Q: How can a small protein grip an exposed strand, where backbone groups need hydrogen-bond partners and the nearby side chains mix greasy, aromatic and charged surfaces? That is the problem posed by this site on the bacterial Tol-pal system-associated acyl-CoA thioesterase.

The target sequence is: MTNKASNKNDTPYALPIRIYYEDTDAGGVVYHSNYLNFFERARTEWLRDLGYEQDVLREEENIVFVVRSVSIDYLKPALFNDEVMATAEIKKIGRSSMEISQKIVRKKNADMEVLASATVVIVCVNTTRFKPVKIPEAIRRAMEVTTNC

The starting minibinder, 71 residues long, is: SDADGLRLTITFSFALEYYPDIRSARARVRYFDDGRVREREEELPLTERDGRLTVTVDAPLFFEAVDIELS

Structure prediction before any mutation:
């Protein structure tokens, strides 16, 4: 049993994103569907930062992670040229599923302003019959380490 | 089994203070059915509660595209 030292980094994974005109609709306001894209990028890069490439998982381990549900609150709009962070934080890890809290935040003065907040449920699925399967133990451990500190 | 029935559920909630102009929501879902692409379009109910407007979309997991139009 490996005893994990207290992790001083209590900050969730965060992906910096600059808002471009391609992300916005009329008036420079980010289109609601693009927040989902930002969250997906954050999850992808988070998994990559933990050492896991999703194409390798698919090809070599016959698994993929699929989204089963998203609940997203749009609180304030992100605007053209904003610098935001797309965050990702584990709320719960089940046998084959993960519940992830994700936010879009923008620096405002000395604080971080939450623009959107989401709960995303993803499921580990095999690529053969597309059935839920156990999250690989190594991935589970990597995810648990980043959240237990 | 349950894997064959996997579905995607998305719930959008908008703070009316900053999104006051949403009056309708329409979903266009393109999905695979027996190897063919099919399309479905429907109005989505809007629920207002506690200063928020909520819309829910349910789609087959293996969709080609889901487009939500707010107006």
């Amino acid at each position: 049993m490996t005893n994990k030292a207290s992790n001083k980094n209590d900050t969730p994974y965060a992906l910096p994103i600059r808002i471009y005109y391609e992300d916005t609709d009329a008036g420079g306001v980010v289109y609601h569907s693009n927040y989902l894209n930002f969250f997906e990028r954050a999850r992808t890069e988070w998994l990559r930062d933990l050492g896991y490439e999703q194409d390798v998982l698919r090809e070599e381990e016959n698994i993929v992670f699929v989204v089963r549900s998203v609940s997203i609150d749009y609180l304030k709009p992100a605007l053209f040229n904003d610098e935001v962070m797309a965050t990702a934080e584990i709320k719960k890890i089940g046998r084959s599923s993960m519940e992830i809290s994700q936010k879009i935040v923008r620096k405002k003065n000395a604080d971080m302003e939450v623009l959107a907040s989401a709960t995303v449920v993803i499921v580990c699925v095999n690529t053969t019959r597309f059935k839920p399967v156990k999250i690989p133990e190594a991935i589970r451990r990597a995810m648990e380490v980043t959240t237990n500190c | 089994s349950d894997a064959d029935g996997l579905r995607l559920t998305i719930t959008f909630s908008f703070a009316l203070e900053y999104y006051p102009d949403i009056r309708s929501a329409r979903a266009r879902v393109r999905y695979f059915d027996d190897g063919r692409v099919r399309e479905r379009e429907e109005e989505l109910p809007l629920t207002e509660r506690d200063g928020r407007l909520t819309v829910t979309v349910d789609a087959p997991l293996f969709f080609e595209a889901v487009d939500i139009e707010l107006s």

A: The binder's first strand pairs with the target's backbone from Arg68 to Tyr74, while its loops and other strands reach the flanking surfaces. All structures and binding changes here are computed, not measured in a lab. Each mutant is compared with the parent, meaning the best design so far, and replacements are always in the binder.

Q: What does F14Y+F62V do?

A: Binder Phe14 rests against target His32 and Tyr74, and binder Phe62 against target Phe130. The pair is predicted to weaken binding. Tyr14 keeps both neighbours and adds a hydrogen bond to His32, but Val62 has no lasting contact. Losing the ring at 62 may cost more than the hydroxyl gains, though either replacement could be responsible.

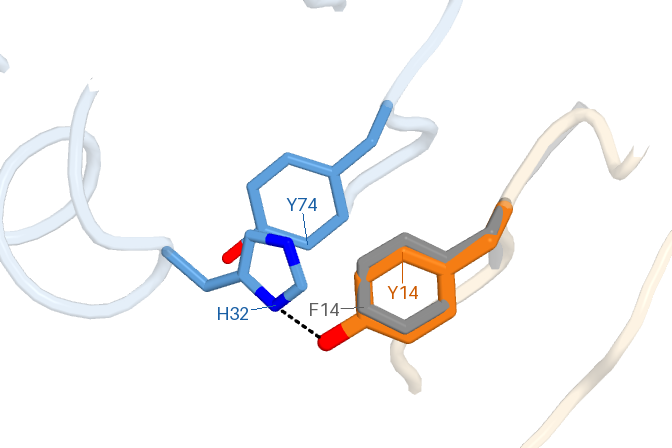
F14Y beside target His32 and Tyr74, with the old side chain gray, the new one orange and target residues blue. In every panel, a dashed line is a polar contact in that particular model; the text goes by what most predictions agree on, which may be fewer bonds.

Q: And A3D+Y19L+E64A?

A: Binder Ala3 touches target Lys131, binder Tyr19 lies against target Tyr74, Lys76 and Pro77, and binder Glu64 has no regular partner. Predicted binding weakens sharply. The mutant cannot be placed reliably on the target, so there are no new contacts to explain the loss.

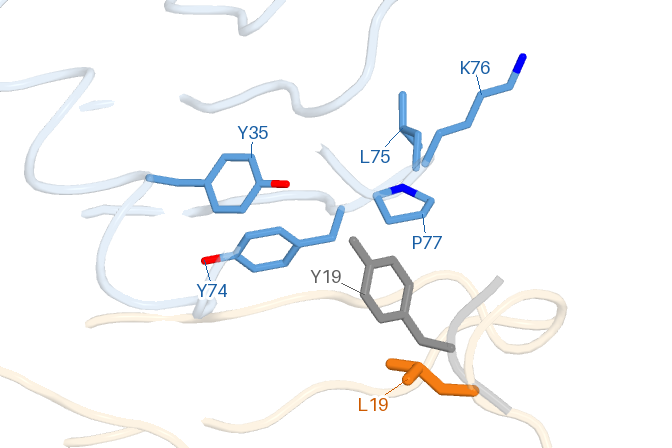
Y19L with target Tyr74, Lys76 and Pro77.

Q: What about S1D+L70N?

A: Binder Ser1 grazes target Lys131, and binder Leu70 meets target His32. Predicted binding is essentially unchanged. Asp1 forms a salt bridge to target Arg68 and a hydrogen bond to target Ser96, while Asn70 lets go of His32. Gain and loss may cancel, and the starting design remains the parent.

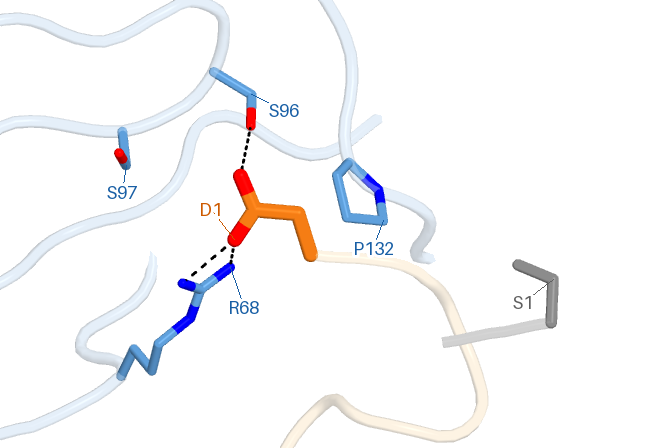
S1D near target Arg68 and Ser96, with the old binder overlaid on the new pose.

Q: How does L6M+R52F fare?

A: Binder Leu6 only brushes target Arg68, Val125 and Phe130, while binder Arg52 makes a salt bridge with target Asp73. This mutant is predicted to strengthen binding and becomes the parent. Met6 reaches target Pro132, and Phe52 settles against target Leu75. These nonpolar contacts plausibly outweigh the lost charge pair, although their contributions cannot be separated.

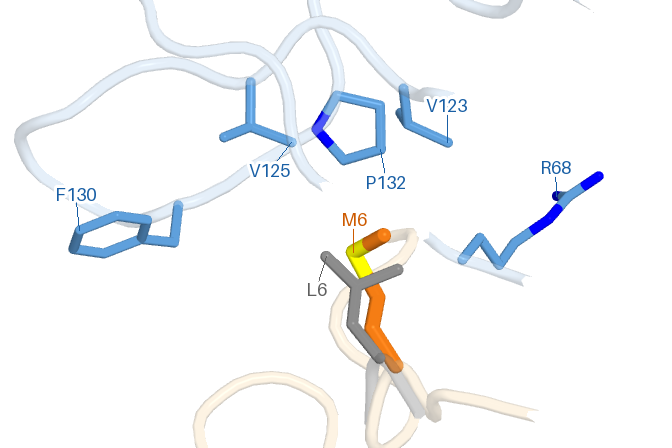
L6M among target Arg68, Val125, Phe130 and Pro132.

Q: What happens with G5D+Y19E?

A: Binder Gly5 has no consistent contact, while binder Tyr19 covers target Tyr74, Lys76 and Pro77. A large weakening of binding is predicted. Asp5 skims target Arg68, and Glu19 leaves the tyrosine's patch to hydrogen-bond with target His32, which loses its contacts with binder Ile68 and Leu70. A carboxylate is probably a poor substitute for the broad ring.

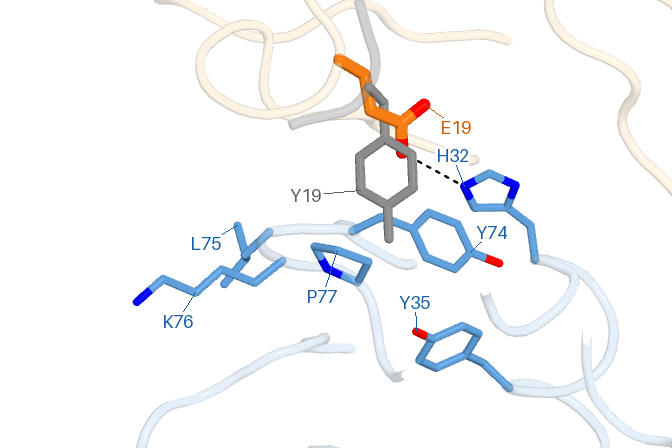
Y19E with target His32, Tyr74, Lys76 and Pro77.

Q: And L8V+A15L+E43D?

A: Binder Leu8 touches target Val67 and Arg68. Binder Ala15 pairs with the backbone of target Tyr74 and touches target Leu75, while binder Glu43 is unengaged. Predicted binding holds level, so the parent stays. Val8 retains Val67, Leu15 keeps alanine's contacts, and Asp43 remains unengaged. Position 15 seems to have room for a larger side chain.

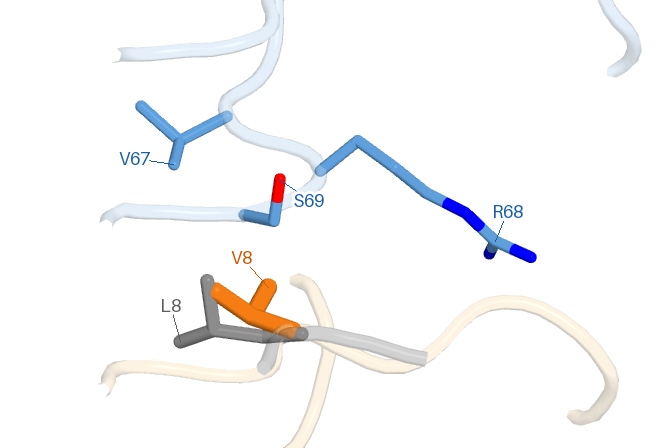
L8V beside target Val67, Arg68 and Ser69.

Q: What about L8V+T9R?

A: Binder Leu8 lies against target Val67 and Arg68, and binder Thr9 makes backbone hydrogen bonds with target Arg68 and Val70. Together the replacements are predicted to weaken binding. Both new residues keep those contacts. Binder Ile68 stops nestling against target His32, but that also happens in the previous mutant, so the contacts offer no clear explanation.

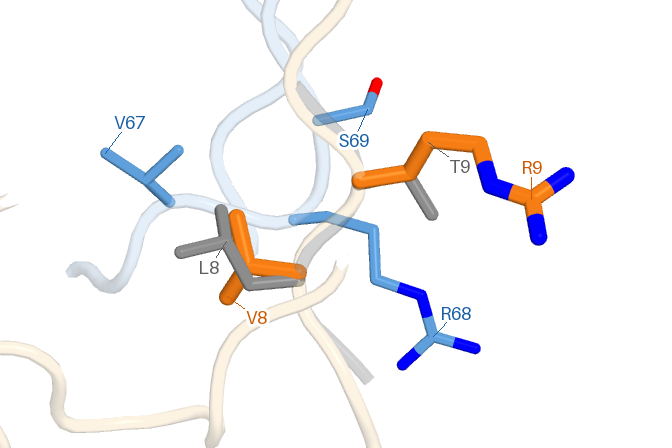
T9R and L8V beside target Val67, Arg68 and Ser69.

Q: What does F12P+L61F do?

A: Binder Phe12 sits among target His32, Leu36, Ile72 and Tyr74, and binder Leu61 touches target Val66. Weaker binding is predicted. Pro12 retains only Tyr74, although Phe61 adds target Phe130. Proline fills less space and lacks a backbone NH, so it probably suits this strand position poorly.

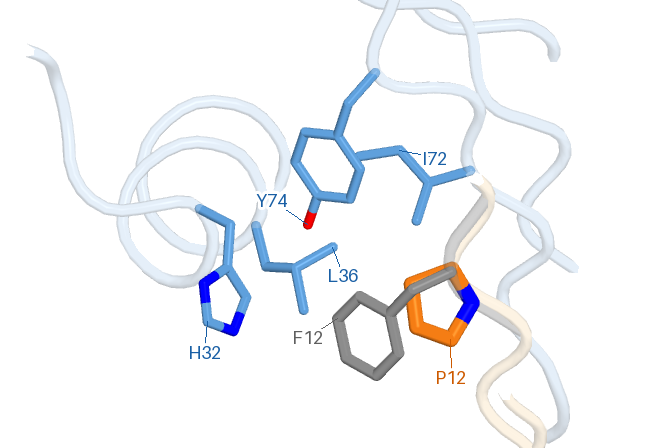
F12P among target His32, Leu36, Ile72 and Tyr74.

Q: How about L8F+F14V+F52K?

A: Binder Leu8 meets target Val67 and Arg68, binder Phe14 spans target His32 and Tyr74, and binder Phe52 meets target Leu75. The combination is predicted to weaken binding greatly. Phe8 keeps only Val67, Val14 keeps only Tyr74, and Lys52 trades Leu75 for a salt bridge with target Asp73. Restoring that charge pair apparently cannot offset the lost packing.

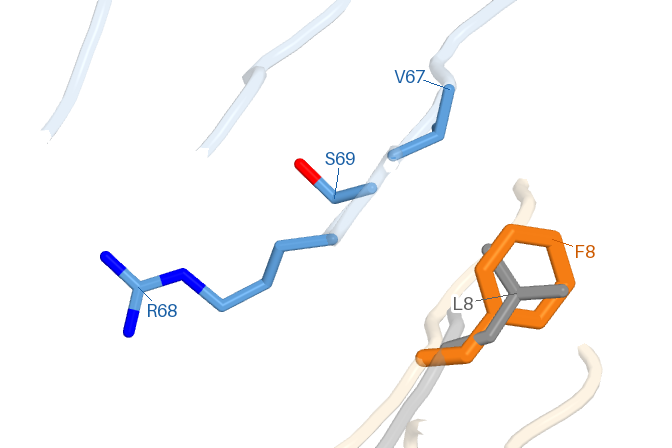
L8F beside target Val67, Arg68 and Ser69.

Q: And D2A+T9R+D33R?

A: Binder Asp2 and Asp33 have no stable partners, and binder Thr9 pairs with target Arg68 and Val70. Computed binding is about the same, and the parent is retained. Ala2 touches target Lys131, Arg9 preserves the pairing, and Arg33 stays free. Position 9 may accept arginine here because its bonds run through the backbone.

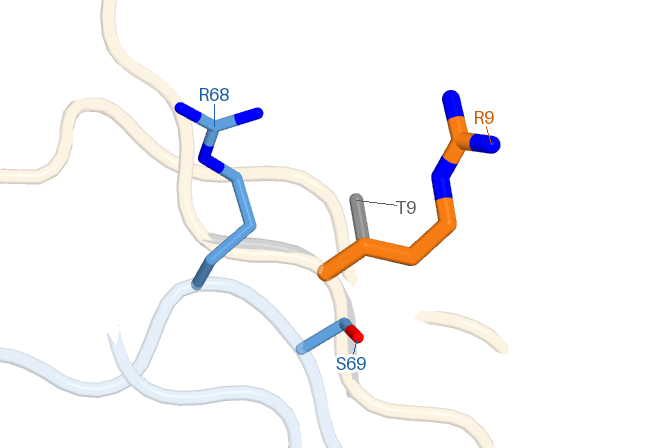
T9R beside target Arg68 and Ser69.

Q: What comes of L8V+Y19E?

A: Binder Leu8 contacts target Val67 and Arg68, and binder Tyr19 contacts target Tyr74, Lys76 and Pro77. Binding is predicted to weaken. Val8 keeps both partners, whereas Glu19 holds none, and binder Ile68 loses target His32. Removal of the tyrosine ring is the likelier cause, though valine may contribute.

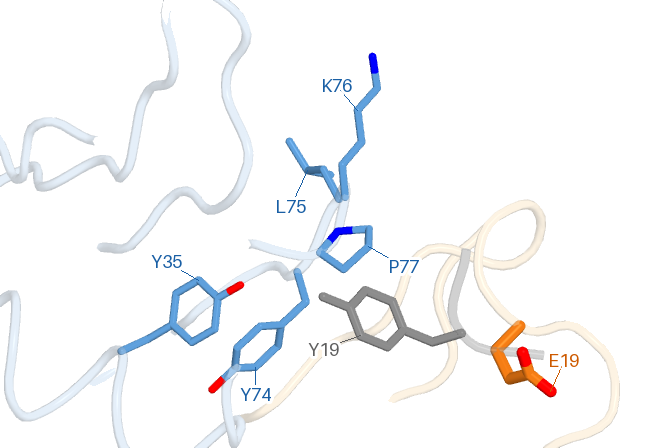
Y19E near target Tyr74, Lys76 and Pro77.

Q: What about D58E+F63Y+I68L?

A: Binder Asp58 and Phe63 make no sustained target contact. Binder Ile68 leans on target His32 and forms a backbone hydrogen bond to it. Stronger binding is predicted, making this mutant the parent. Leu68 keeps both interactions, and Glu58 and Tyr63 remain unengaged. Elsewhere, binder Asp2 gains target Lys131 and binder Ile10 gains target Val70, while binder Thr11 loses target Ser71. A subtle change in seating is possible, but the contacts single out no replacement.

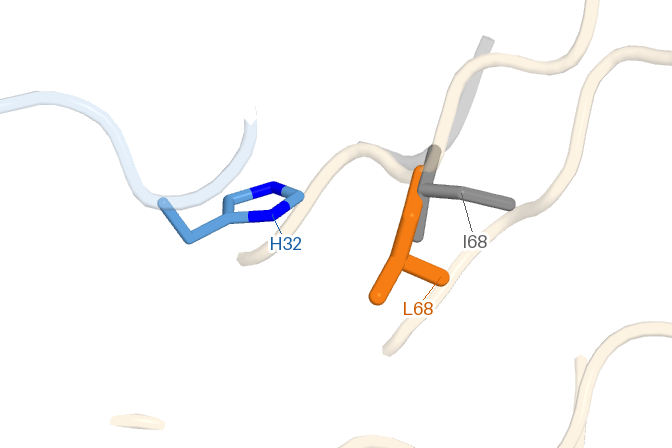
I68L beside target His32.

Q: How does I10H+S13K+L61I fare?

A: Binder Ile10 and Leu61 touch target Val70 and Val66, respectively. Binder Ser13 pairs with target Ile72 and Tyr74 and touches target Asp73. Predicted binding is much weaker. His10 touches target Ser69 and hydrogen-bonds to the Val70 backbone, Lys13 keeps serine's contacts without gaining a salt bridge, and Ile61 merely grazes target Arg68. Lost nonpolar packing against the valines is a plausible cause.

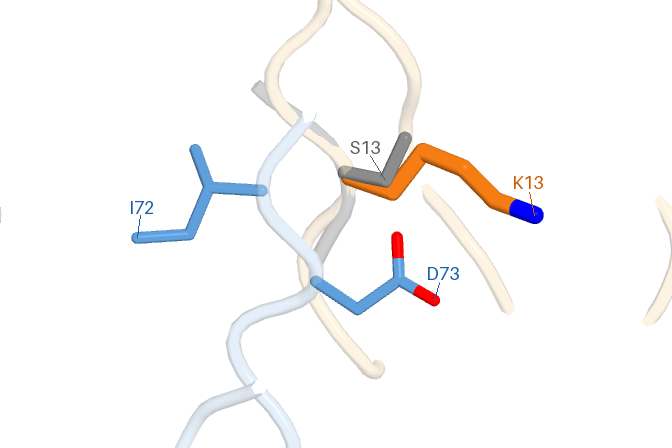
S13K beside target Ile72 and Asp73.

Q: And R7A+F12V+A15G?

A: Binder Arg7 brushes target Arg68, and binder Phe12 now rests on target Leu36 and Tyr74. Binder Ala15 pairs with that tyrosine and touches target Leu75. This mutant is predicted to weaken binding substantially. Ala7 still brushes Arg68, Val12 exchanges Leu36 for target Ile72, and Gly15 keeps the pairing but loses Leu75. The smaller side chains probably leave gaps, and glycine may loosen the strand.

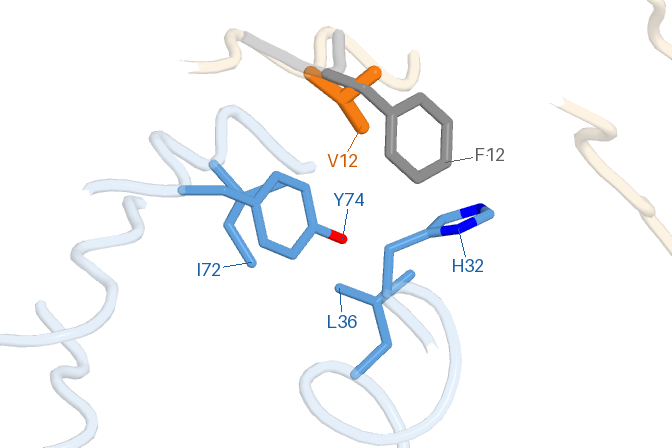
F12V among target His32, Leu36, Ile72 and Tyr74.

Q: What does T9E+F14V+F62I do?

A: Binder Thr9 pairs with target Arg68 and Val70, binder Phe14 meets target His32 and Tyr74, and binder Phe62 meets target Val125 and Phe130. The prediction is a steep weakening of binding. Glu9 and Val14 keep their partners, but Ile62 loses Val125, and binder Leu68 loses target His32. Compact branched side chains may fill these spaces less well than rings, though the new charge could also matter.

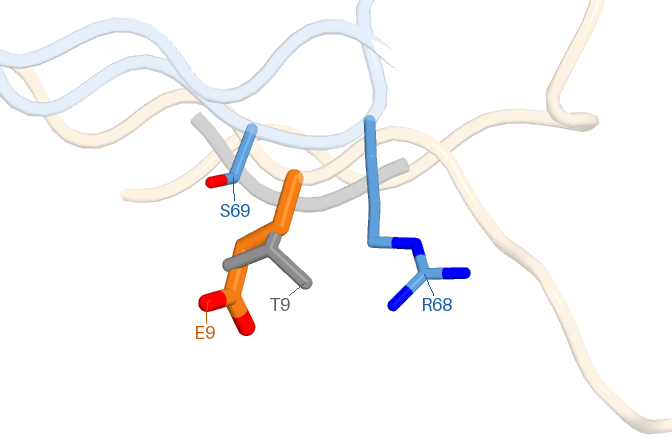
T9E beside target Arg68 and Ser69.

Q: What about A3D+L68V?

A: Binder Ala3 shares a backbone hydrogen bond with target Phe130, and binder Leu68 both touches and hydrogen-bonds to target His32. No appreciable change in binding is predicted, so the parent stands. Asp3 loses its contact, while Val68 preserves both interactions. The bond from position 3 therefore looks dispensable, hinting that the earlier loss with A3D owes more to Y19L or E64A, although the parent differs.

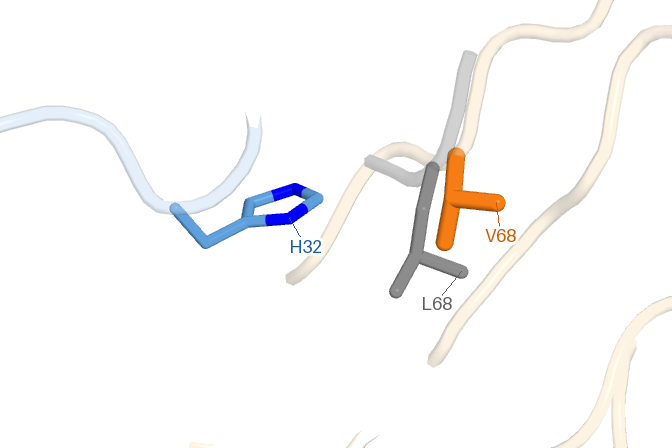
L68V beside target His32.

Q: Which design is best overall?

A: It carries L6M+R52F and D58E+F63Y+I68L, which together are predicted to strengthen binding greatly over the start.

Its sequence is: SDADGMRLTITFSFALEYYPDIRSARARVRYFDDGRVREREEELPLTERDGFLTVTVEAPLFYEAVDLELS

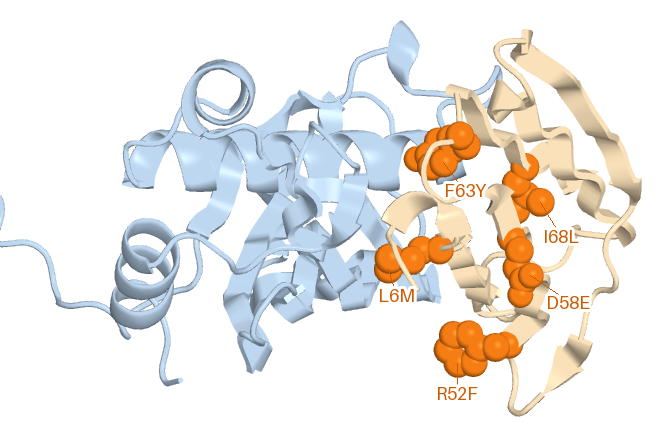
The whole final complex, with the target pale blue, the binder pale orange and side chains that differ from the start as orange spheres.

Q: So what does this target want from a binder?

A: The predictions favor a strand whose positions 9, 11, 13 and 15 pair with the target's backbone from Arg68 to Tyr74, surrounded by nonpolar packing. Because replacements come in groups, the preferences at single positions are inferences.

Aromatic rings are favored at binder positions 12 and 14, around target Leu36, His32 and Tyr74; at 19, against target Tyr74, Lys76 and Pro77; and at 62, against target Val125 and Phe130. Binder Leu8, Ile10 and Leu61 cover the target's valines, while binder Met6 and Phe52 extend the packing to target Pro132 and Leu75. Binder position 68 suits an aliphatic residue beside target His32, with leucine and valine both apparently acceptable.

The predictions argue against shrinking those rings, putting glutamate at 19, or placing proline or glycine in the pairing strand. They also give little reason to trade nonpolar contact for a new salt bridge or hydrogen bond.